# Side-chain swaps in a minibinder against a pyrophosphokinase

The target was 2-amino-4-hydroxy-6-hydroxymethyldihydropteridine pyrophosphokinase from Planctomycetota, or possibly one domain of it.

Target sequence: MSAEKTLNTKVEAHEFVAIALGSNMGDRMELLRRALRAIIDQGVLTDIRASKVYETIAVGERAGGHFLNAVVAGRCTLAPQDVLAACMRVEQSLGRNRAREGQGGPRTIDLDVLFYGRREVRESGLILPHPRMFTRVFVLQPLADIAGDLVLPTQKDSVHFLLASLDQRAVGTCVGMLDC

Starting binder sequence: MSQVDKILALFDKFDNGEDLEIIYEDFLKLSKENPEEFDFYFKRMLKKRGVSFDEDQTGEEIIKELYKKLN

Predicted complex (target, then binder):
Amino acid sequence: MSAEKTLNTKVEAHEFVAIALGSNMGDRMELLRRALRAIIDQGVLTDIRASKVYETIAVGERAGGHFLNAVVAGRCTLAPQDVLAACMRVEQSLGRNRAREGQGGPRTIDLDVLFYGRREVRESGLILPHPRMFTRVFVLQPLADIAGDLVLPTQKDSVHFLLASLDQRAVGTCVGMLDC
Amino acid sequence: MSQVDKILALFDKFDNGEDLEIIYEDFLKLSKENPEEFDFYFKRMLKKRGVSFDEDQTGEEIIKELYKKLN
């Protein structure tokens, strides 16, 4: 155990970052667990808070069957683009393994960065806070488990209040917990 | 520098208004180095940006189509 590793972590150099996880094909719960493991192993987030896992029925803009959705959040010392790159590597790794084990098809795991501290980020492929998160029950419901009182940039109301203002028919059913 | 990092950098150059022909040639080079990984990351980036494309196309084919539209 090296004291130098812990001494290079600065309080001012970290942000509270959330990542939404979704899967609609294959062993969906196992894919979410593998994605969480990869986030941890790559050092993307520490002091992780993980939501419950919710199952939702695709309605309208989300074709492709029943999703499992969760949100993880924690401390992050990576720049926003490095968080995006890490998420994309996890998606690629888990999607390629699924193709080897079975038939090809739609991507089975999505990782989307939701927010990065209090920053408004606008970079290639990364607009934060995520522009569509505030109207998505499948994002706000799990996020409320771990950050319900949070008020994000561009919003006047907390996550919990925003969730309550959406169509409650879209609320998912809790089907389990992610391991931390 | 990993392939996903190179792709992200090219999208940044595009957004900053850098020379489109050079960016196009750099995307083509990456698409040939590791087509399978490139296709995955490139298509994922296009989806994040709201750009429509035919899922059956290769990344190289999509790059050529997009470049033609921008010129």

All structures were computer models, and their binding outcomes were predicted rather than measured.

## F to A at position 40 and R to W at position 44

In the binder's third helix, F40 lay against the target's E91, Q92 and R107. R44 contacted target M88, E91 and R107, formed salt bridges with E91 and D112, and hydrogen-bonded to the L111 backbone. With both swaps, predicted binding weakened sharply. The variant had no reliable pose, and the damage could not be assigned to either swap. The starting design remained the incumbent, the best design so far.

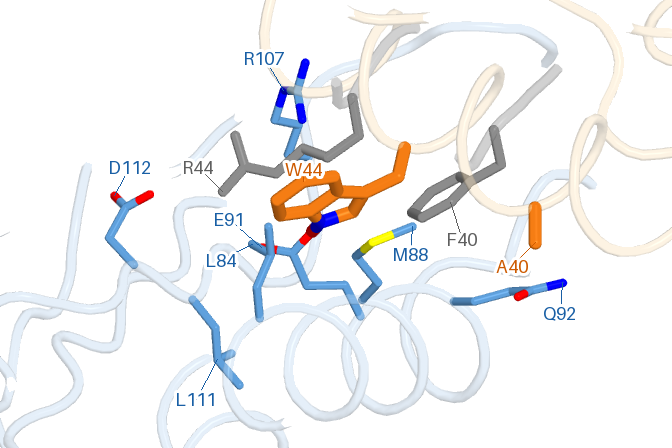
F to A at position 40 and R to W at position 44 near target E91, Q92, R107 and D112, with old side chains gray, new ones orange and target residues blue. Here and below, any dashes link polar atoms that lie close in one sampled model; some don't hold up in repeat predictions, and the text doesn't count them.

## R to W at position 44

This variant kept F40 and replaced only the arginine that paired with target E91 and D112. It seemed that tryptophan was highly unfavorable to predicted binding, and it was discarded. No dependable pose emerged. A bulky, neutral ring probably could not stand in for a flexible, charged side chain between these acids.

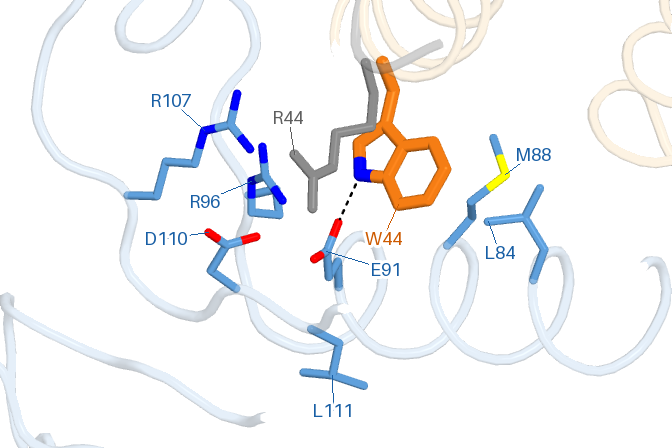
R to W at position 44, with target M88, E91, R107 and L111.

## M to K at position 45

Binder M45, in the third helix, rested on target M88 and S124. Put simply, lysine was predicted to make the binder stick far less tightly, and methionine stayed. The model could not place the variant with confidence. Lysine has similar reach, but its charged tip was probably costly against the nonpolar M88.

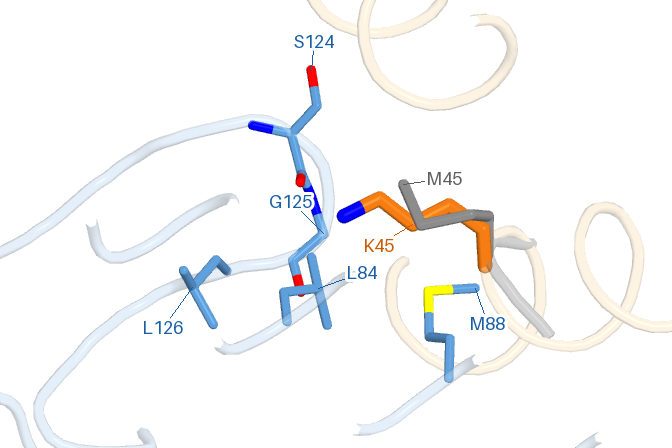
M to K at position 45, overlaid on the incumbent's pose near target M88 and S124.

## R to V at position 49

Binder R49, further along that helix, only grazed the target's loop residues S124 and G125. Incorporating valine boosted predicted affinity, and this variant became the incumbent. V49 kept just a faint contact with G125. The contacts did not explain the gain, though a long, charged side chain without a partner may have been a liability.

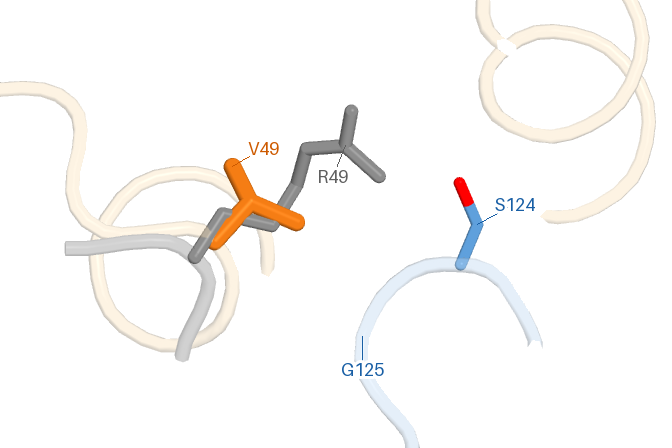
R to V at position 49, with target S124 and G125.

## K to V at position 48

The neighboring binder residue, K48, lay along target L84 and M88 and formed a salt bridge with D112. When valine was put there, predicted binding went down steeply, so the swap was dropped. No trustworthy pose was found. Lysine offers a nonpolar stem and a positive tip, and valine probably lacked both the reach and the charge this site favored.

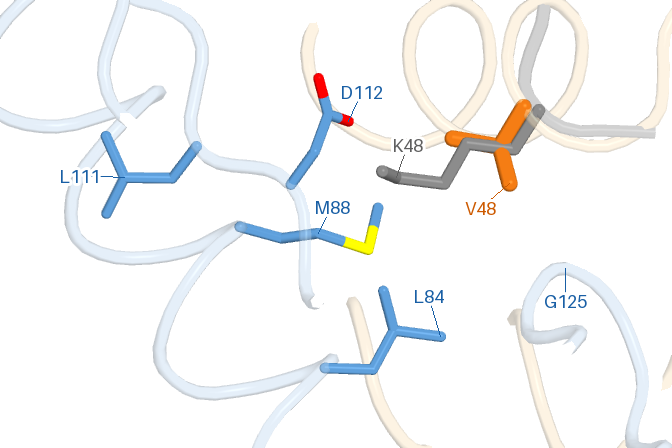
K to V at position 48, overlaid on the incumbent's pose near target L84, M88 and D112.

## F to V at position 40

In the incumbent, binder F40 covered target E91 and Q92. With valine, predicted binding weakened greatly, and F40 was retained. The variant's placement was uncertain. Even polar residues have methylene groups on which a ring can rest, and valine was probably too small to cover them.

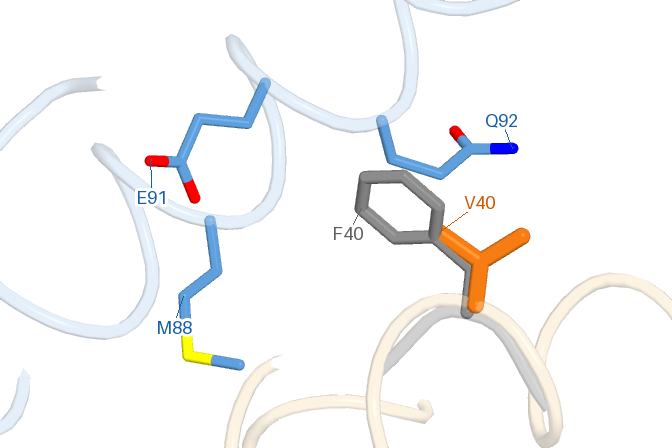
F to V at position 40, overlaid on the incumbent's pose near target E91 and Q92.

## F to S at position 11

Binder F11, in the first helix, made only glancing contact with target S124. Serine seemed very unfavorable to predicted binding and was rejected. It left no credible pose, which so light a contact could hardly explain. The ring may have supported the binder's own core, holding the interface helices in place.

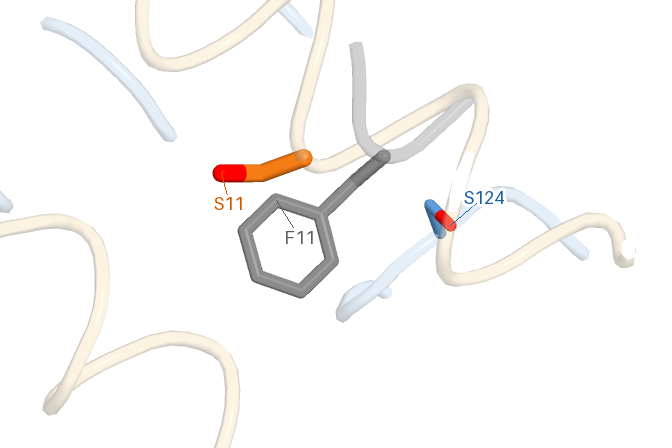
F to S at position 11, overlaid on the incumbent's pose near target S124.

## M to V at position 45

Binder M45 sat against target M88 in the incumbent. Put simply, valine made the binder stick less tightly in the prediction, and it was not kept. V45 still touched M88, and binder D15 gained a hydrogen bond to the target's S124 backbone. However, binder K48 lost contact with M88, and binder E36 lost its salt bridge to target R96. Valine did less harm than lysine, suggesting that nonpolar character mattered here and that methionine's length or flexibility improved the fit.

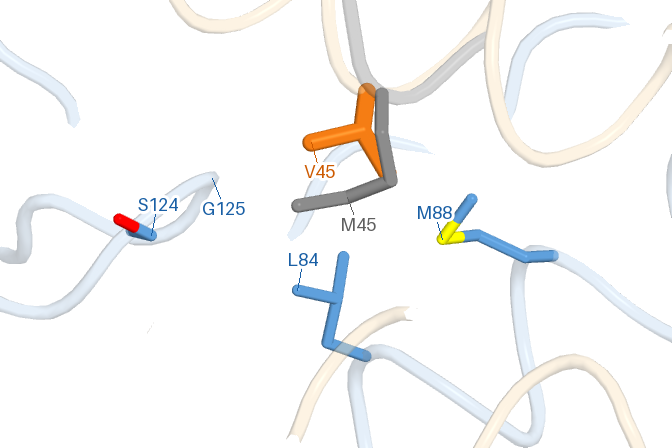
M to V at position 45, with target L84, M88 and S124.

## R to H at position 44

Binder R44 leaned on target M88 and E91 while pairing its charge with E91 and D112. Incorporating histidine greatly reduced predicted affinity, and the incumbent stood. The model settled on no firm pose. Histidine is shorter and mostly uncharged at neutral pH, so, like tryptophan, it probably left those acids without a partner.

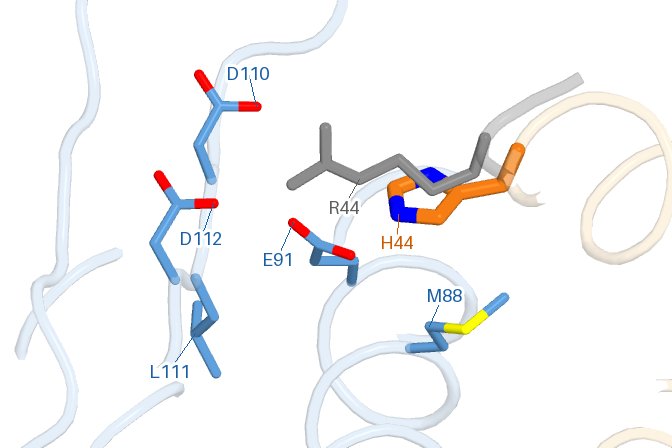
R to H at position 44, with target M88, E91 and D112.

## E to A at position 36

Binder E36, early in the third helix, formed a salt bridge with R96 in a target loop. When alanine replaced it, predicted binding fell a long way, and the swap was set aside. There was no reliable pose to inspect. Losing the charge pair may have contributed, but this variant could not establish that as the cause.

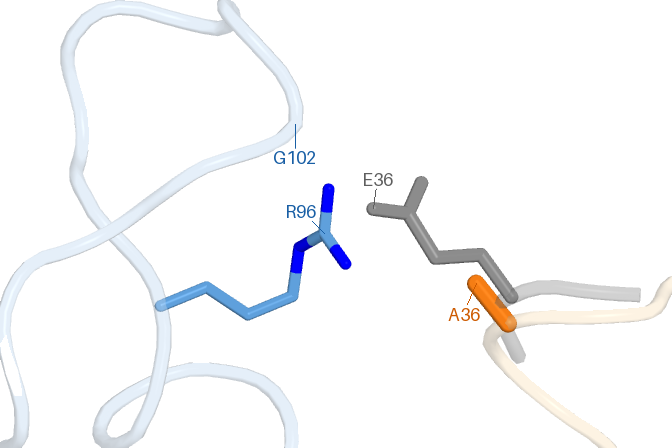
E to A at position 36, overlaid on the incumbent's pose near target R96.

## E to D at position 37

Binder E37, next along the helix, just brushed target Q92. With aspartate, predicted binding held roughly steady, and the incumbent kept E37. D37 hydrogen-bonded to Q92, while binder E36 lost its salt bridge to target R96. The gain and loss may have cancelled, or neither may have mattered much.

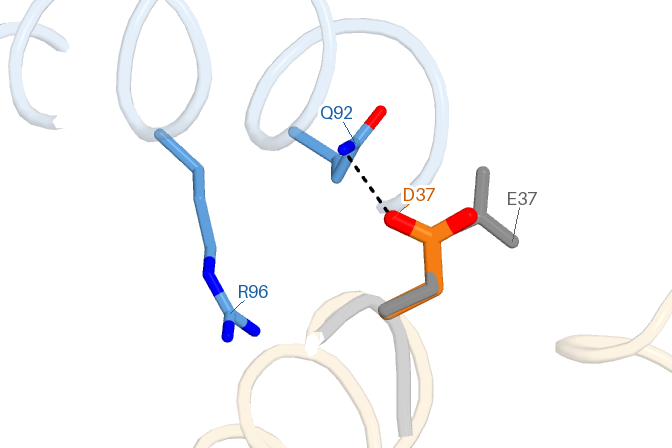
E to D at position 37, with target Q92 and R96.

## Y to V at position 41 and K to N at position 48

Binder Y41, in the third helix, lay across target M88, R89 and Q92. Binder K48 touched target L84 and M88 and paired with D112. Together, the swaps seemed strongly unfavorable to predicted binding, and neither was kept. The pose was unresolved. Valine had already fared badly at position 48, so losing that lysine might have been enough, but the cost of removing the ring at 41 remained unknown.

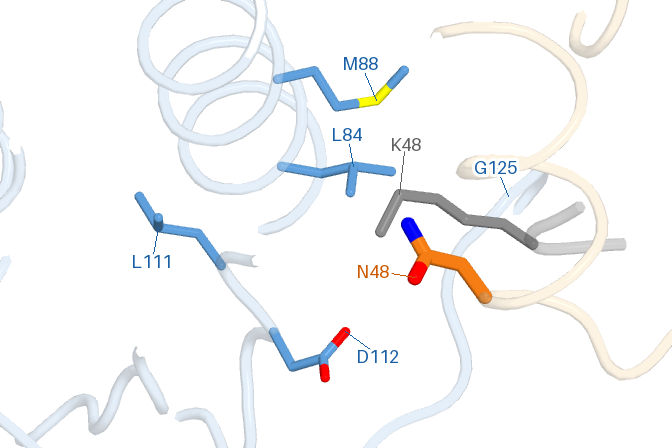
K to N at position 48, with target L84, M88 and D112.

## Q to M at position 3 and Y to F at position 41

Binder Q3, in the first helix, had no consistent target contact, whereas Y41 covered target M88, R89 and Q92. Put simply, this pair was predicted to make the binder stick more tightly, and the variant became the incumbent. M3 likewise had no lasting contact, and F41 kept the tyrosine's partners. Shedding a hydroxyl may have suited the surface near M88, or methionine may have steadied the first helix. Neither swap was tested alone.

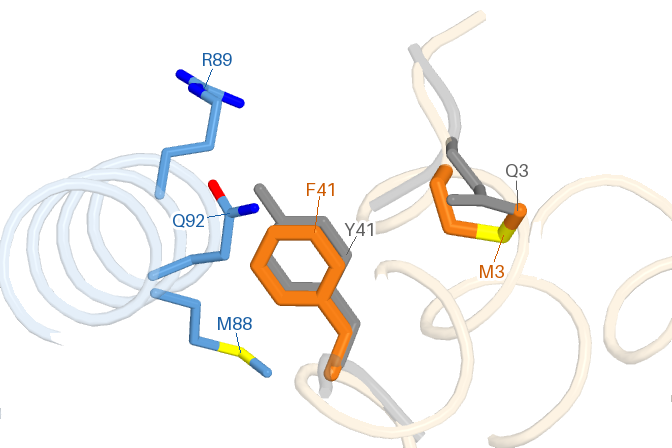
Q to M at position 3 and Y to F at position 41, with target M88, R89 and Q92.

## V to S at position 4

Binder V4, in the first helix, nestled against A85, M88 and R89 on a target helix. Incorporating serine cut predicted affinity severely, so valine stayed. The variant could not be positioned reliably. A smaller, polar side chain probably left this largely nonpolar patch poorly covered.

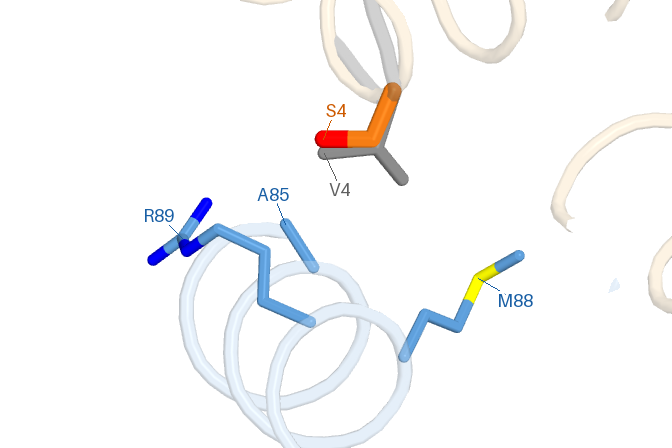
V to S at position 4, overlaid on the incumbent's pose near target A85, M88 and R89.

## E to K at position 36

In the incumbent, binder E36 still paired with target R96. When lysine was substituted, predicted binding went down, and the swap was rejected. K36 had no stable target contact, as might be expected of a positive charge near arginine. Yet alanine had done more harm, and the variant with D37 had lost the same bridge without a clear penalty. Glutamate was favored here, but the bridge alone did not explain the pattern.

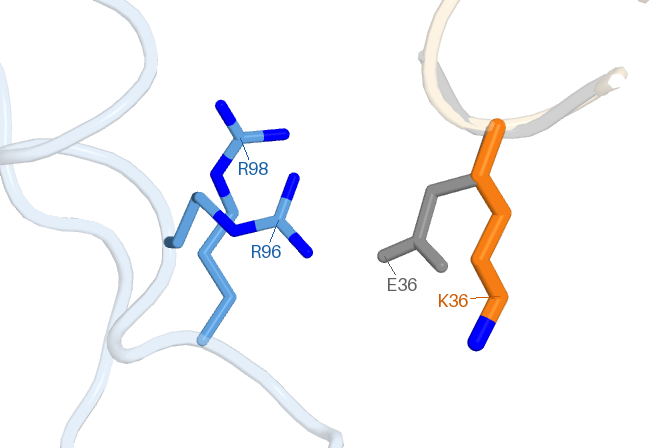
E to K at position 36, with target R96 and R98.

## R to K at position 44 and V to P at position 49

Binder R44 touched target M88, bridged E91 and D112, and hydrogen-bonded to the L111 backbone. Binder V49 only skimmed target S124 and G125. With both swaps, predicted binding weakened drastically, and the incumbent was unchanged. No convincing pose was obtained. Lysine lacks arginine's broad hydrogen-bonding head, and proline can break a helix, so either could have been responsible.

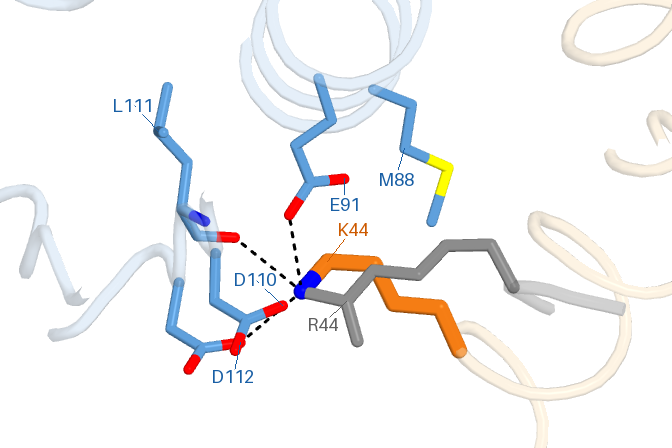
R to K at position 44, with target E91, L111 and D112.

## S to D at position 2

Binder S2, in the loop before the first helix, made marginal contact with target R89. Aspartate seemed favorable to predicted binding, and this variant became the incumbent. D2 formed a salt bridge with R89. The likely benefit came from giving that arginine a charged partner while sparing the packing at binder V4.

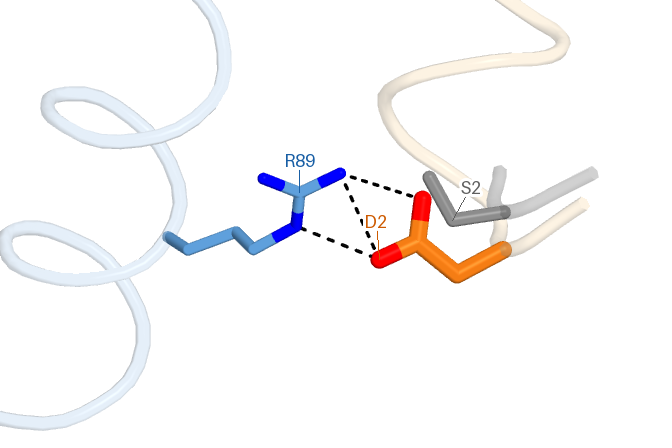
S to D at position 2, with target R89.

## K to E at position 47

Binder K47, in the third helix, held its positive charge close to target R107. Put simply, glutamate was predicted to make the binder stick more tightly, and the swap was kept. E47 formed a salt bridge with R107. Reversing the charge probably helped by turning a repulsion into an attraction.

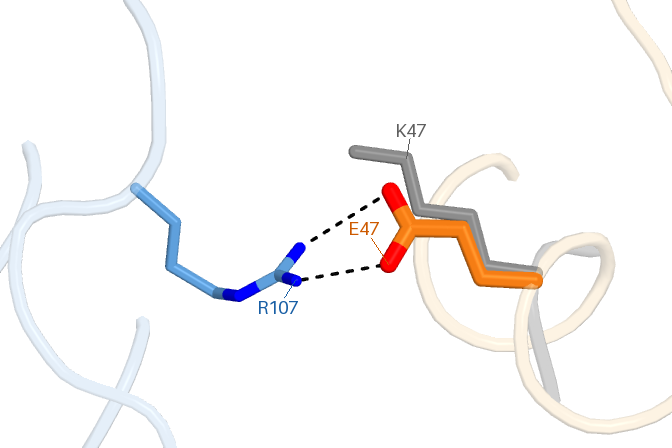
K to E at position 47, with target R107.

## What the predictions favored against this target

The best design overall carried five swaps: S to D at position 2, Q to M at position 3, Y to F at position 41, K to E at position 47 and R to V at position 49. Its modelled interface was confident, and its predicted binding was far better than the starting design's.

Final binder sequence: MDMVDKILALFDKFDNGEDLEIIYEDFLKLSKENPEEFDFFFKRMLEKVGVSFDEDQTGEEIIKELYKKLN

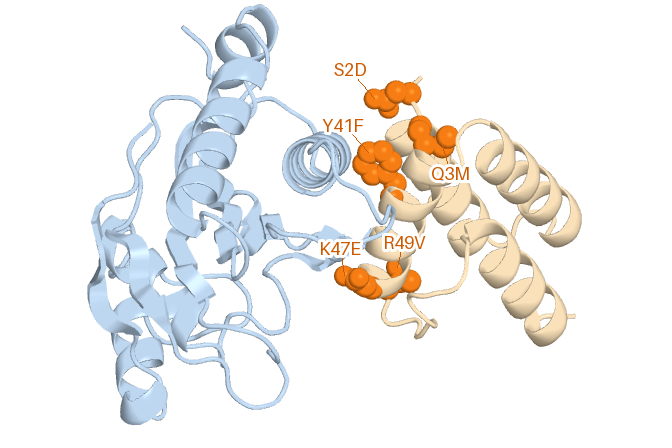
The whole final complex, with the target pale blue, the binder pale orange and side chains that differ from the start as orange spheres.

The predictions favored nonpolar cover for the target helix bearing L84, A85 and M88, supplied by binder V4, L8, F41 and M45. They also favored an aromatic ring at binder position 40, over target E91 and Q92, and at position 11, perhaps to support the fold. Binder L8 was never varied, nor was D15, which hydrogen-bonded to target S124.

Around this patch, the models favored charges matched to their neighbors. Binder R44 and K48 laid long stems against target M88 and offered positive tips to D112, with R44 also engaging E91. The target's arginines suited acids: binder D2 and the unchanged D5 paired with R89, and E47 with R107. Glutamate was also preferred at binder position 36, although its bridge to target R96 came and went.

The predictions argued against shrinking the binder's packing residues, making positions 4 or 45 polar, replacing R44 or K48, and putting lysine at 36 or 47 near target arginines. The clearest predicted gains came from positions with weak or repulsive contacts, where a swap could leave the central packing intact.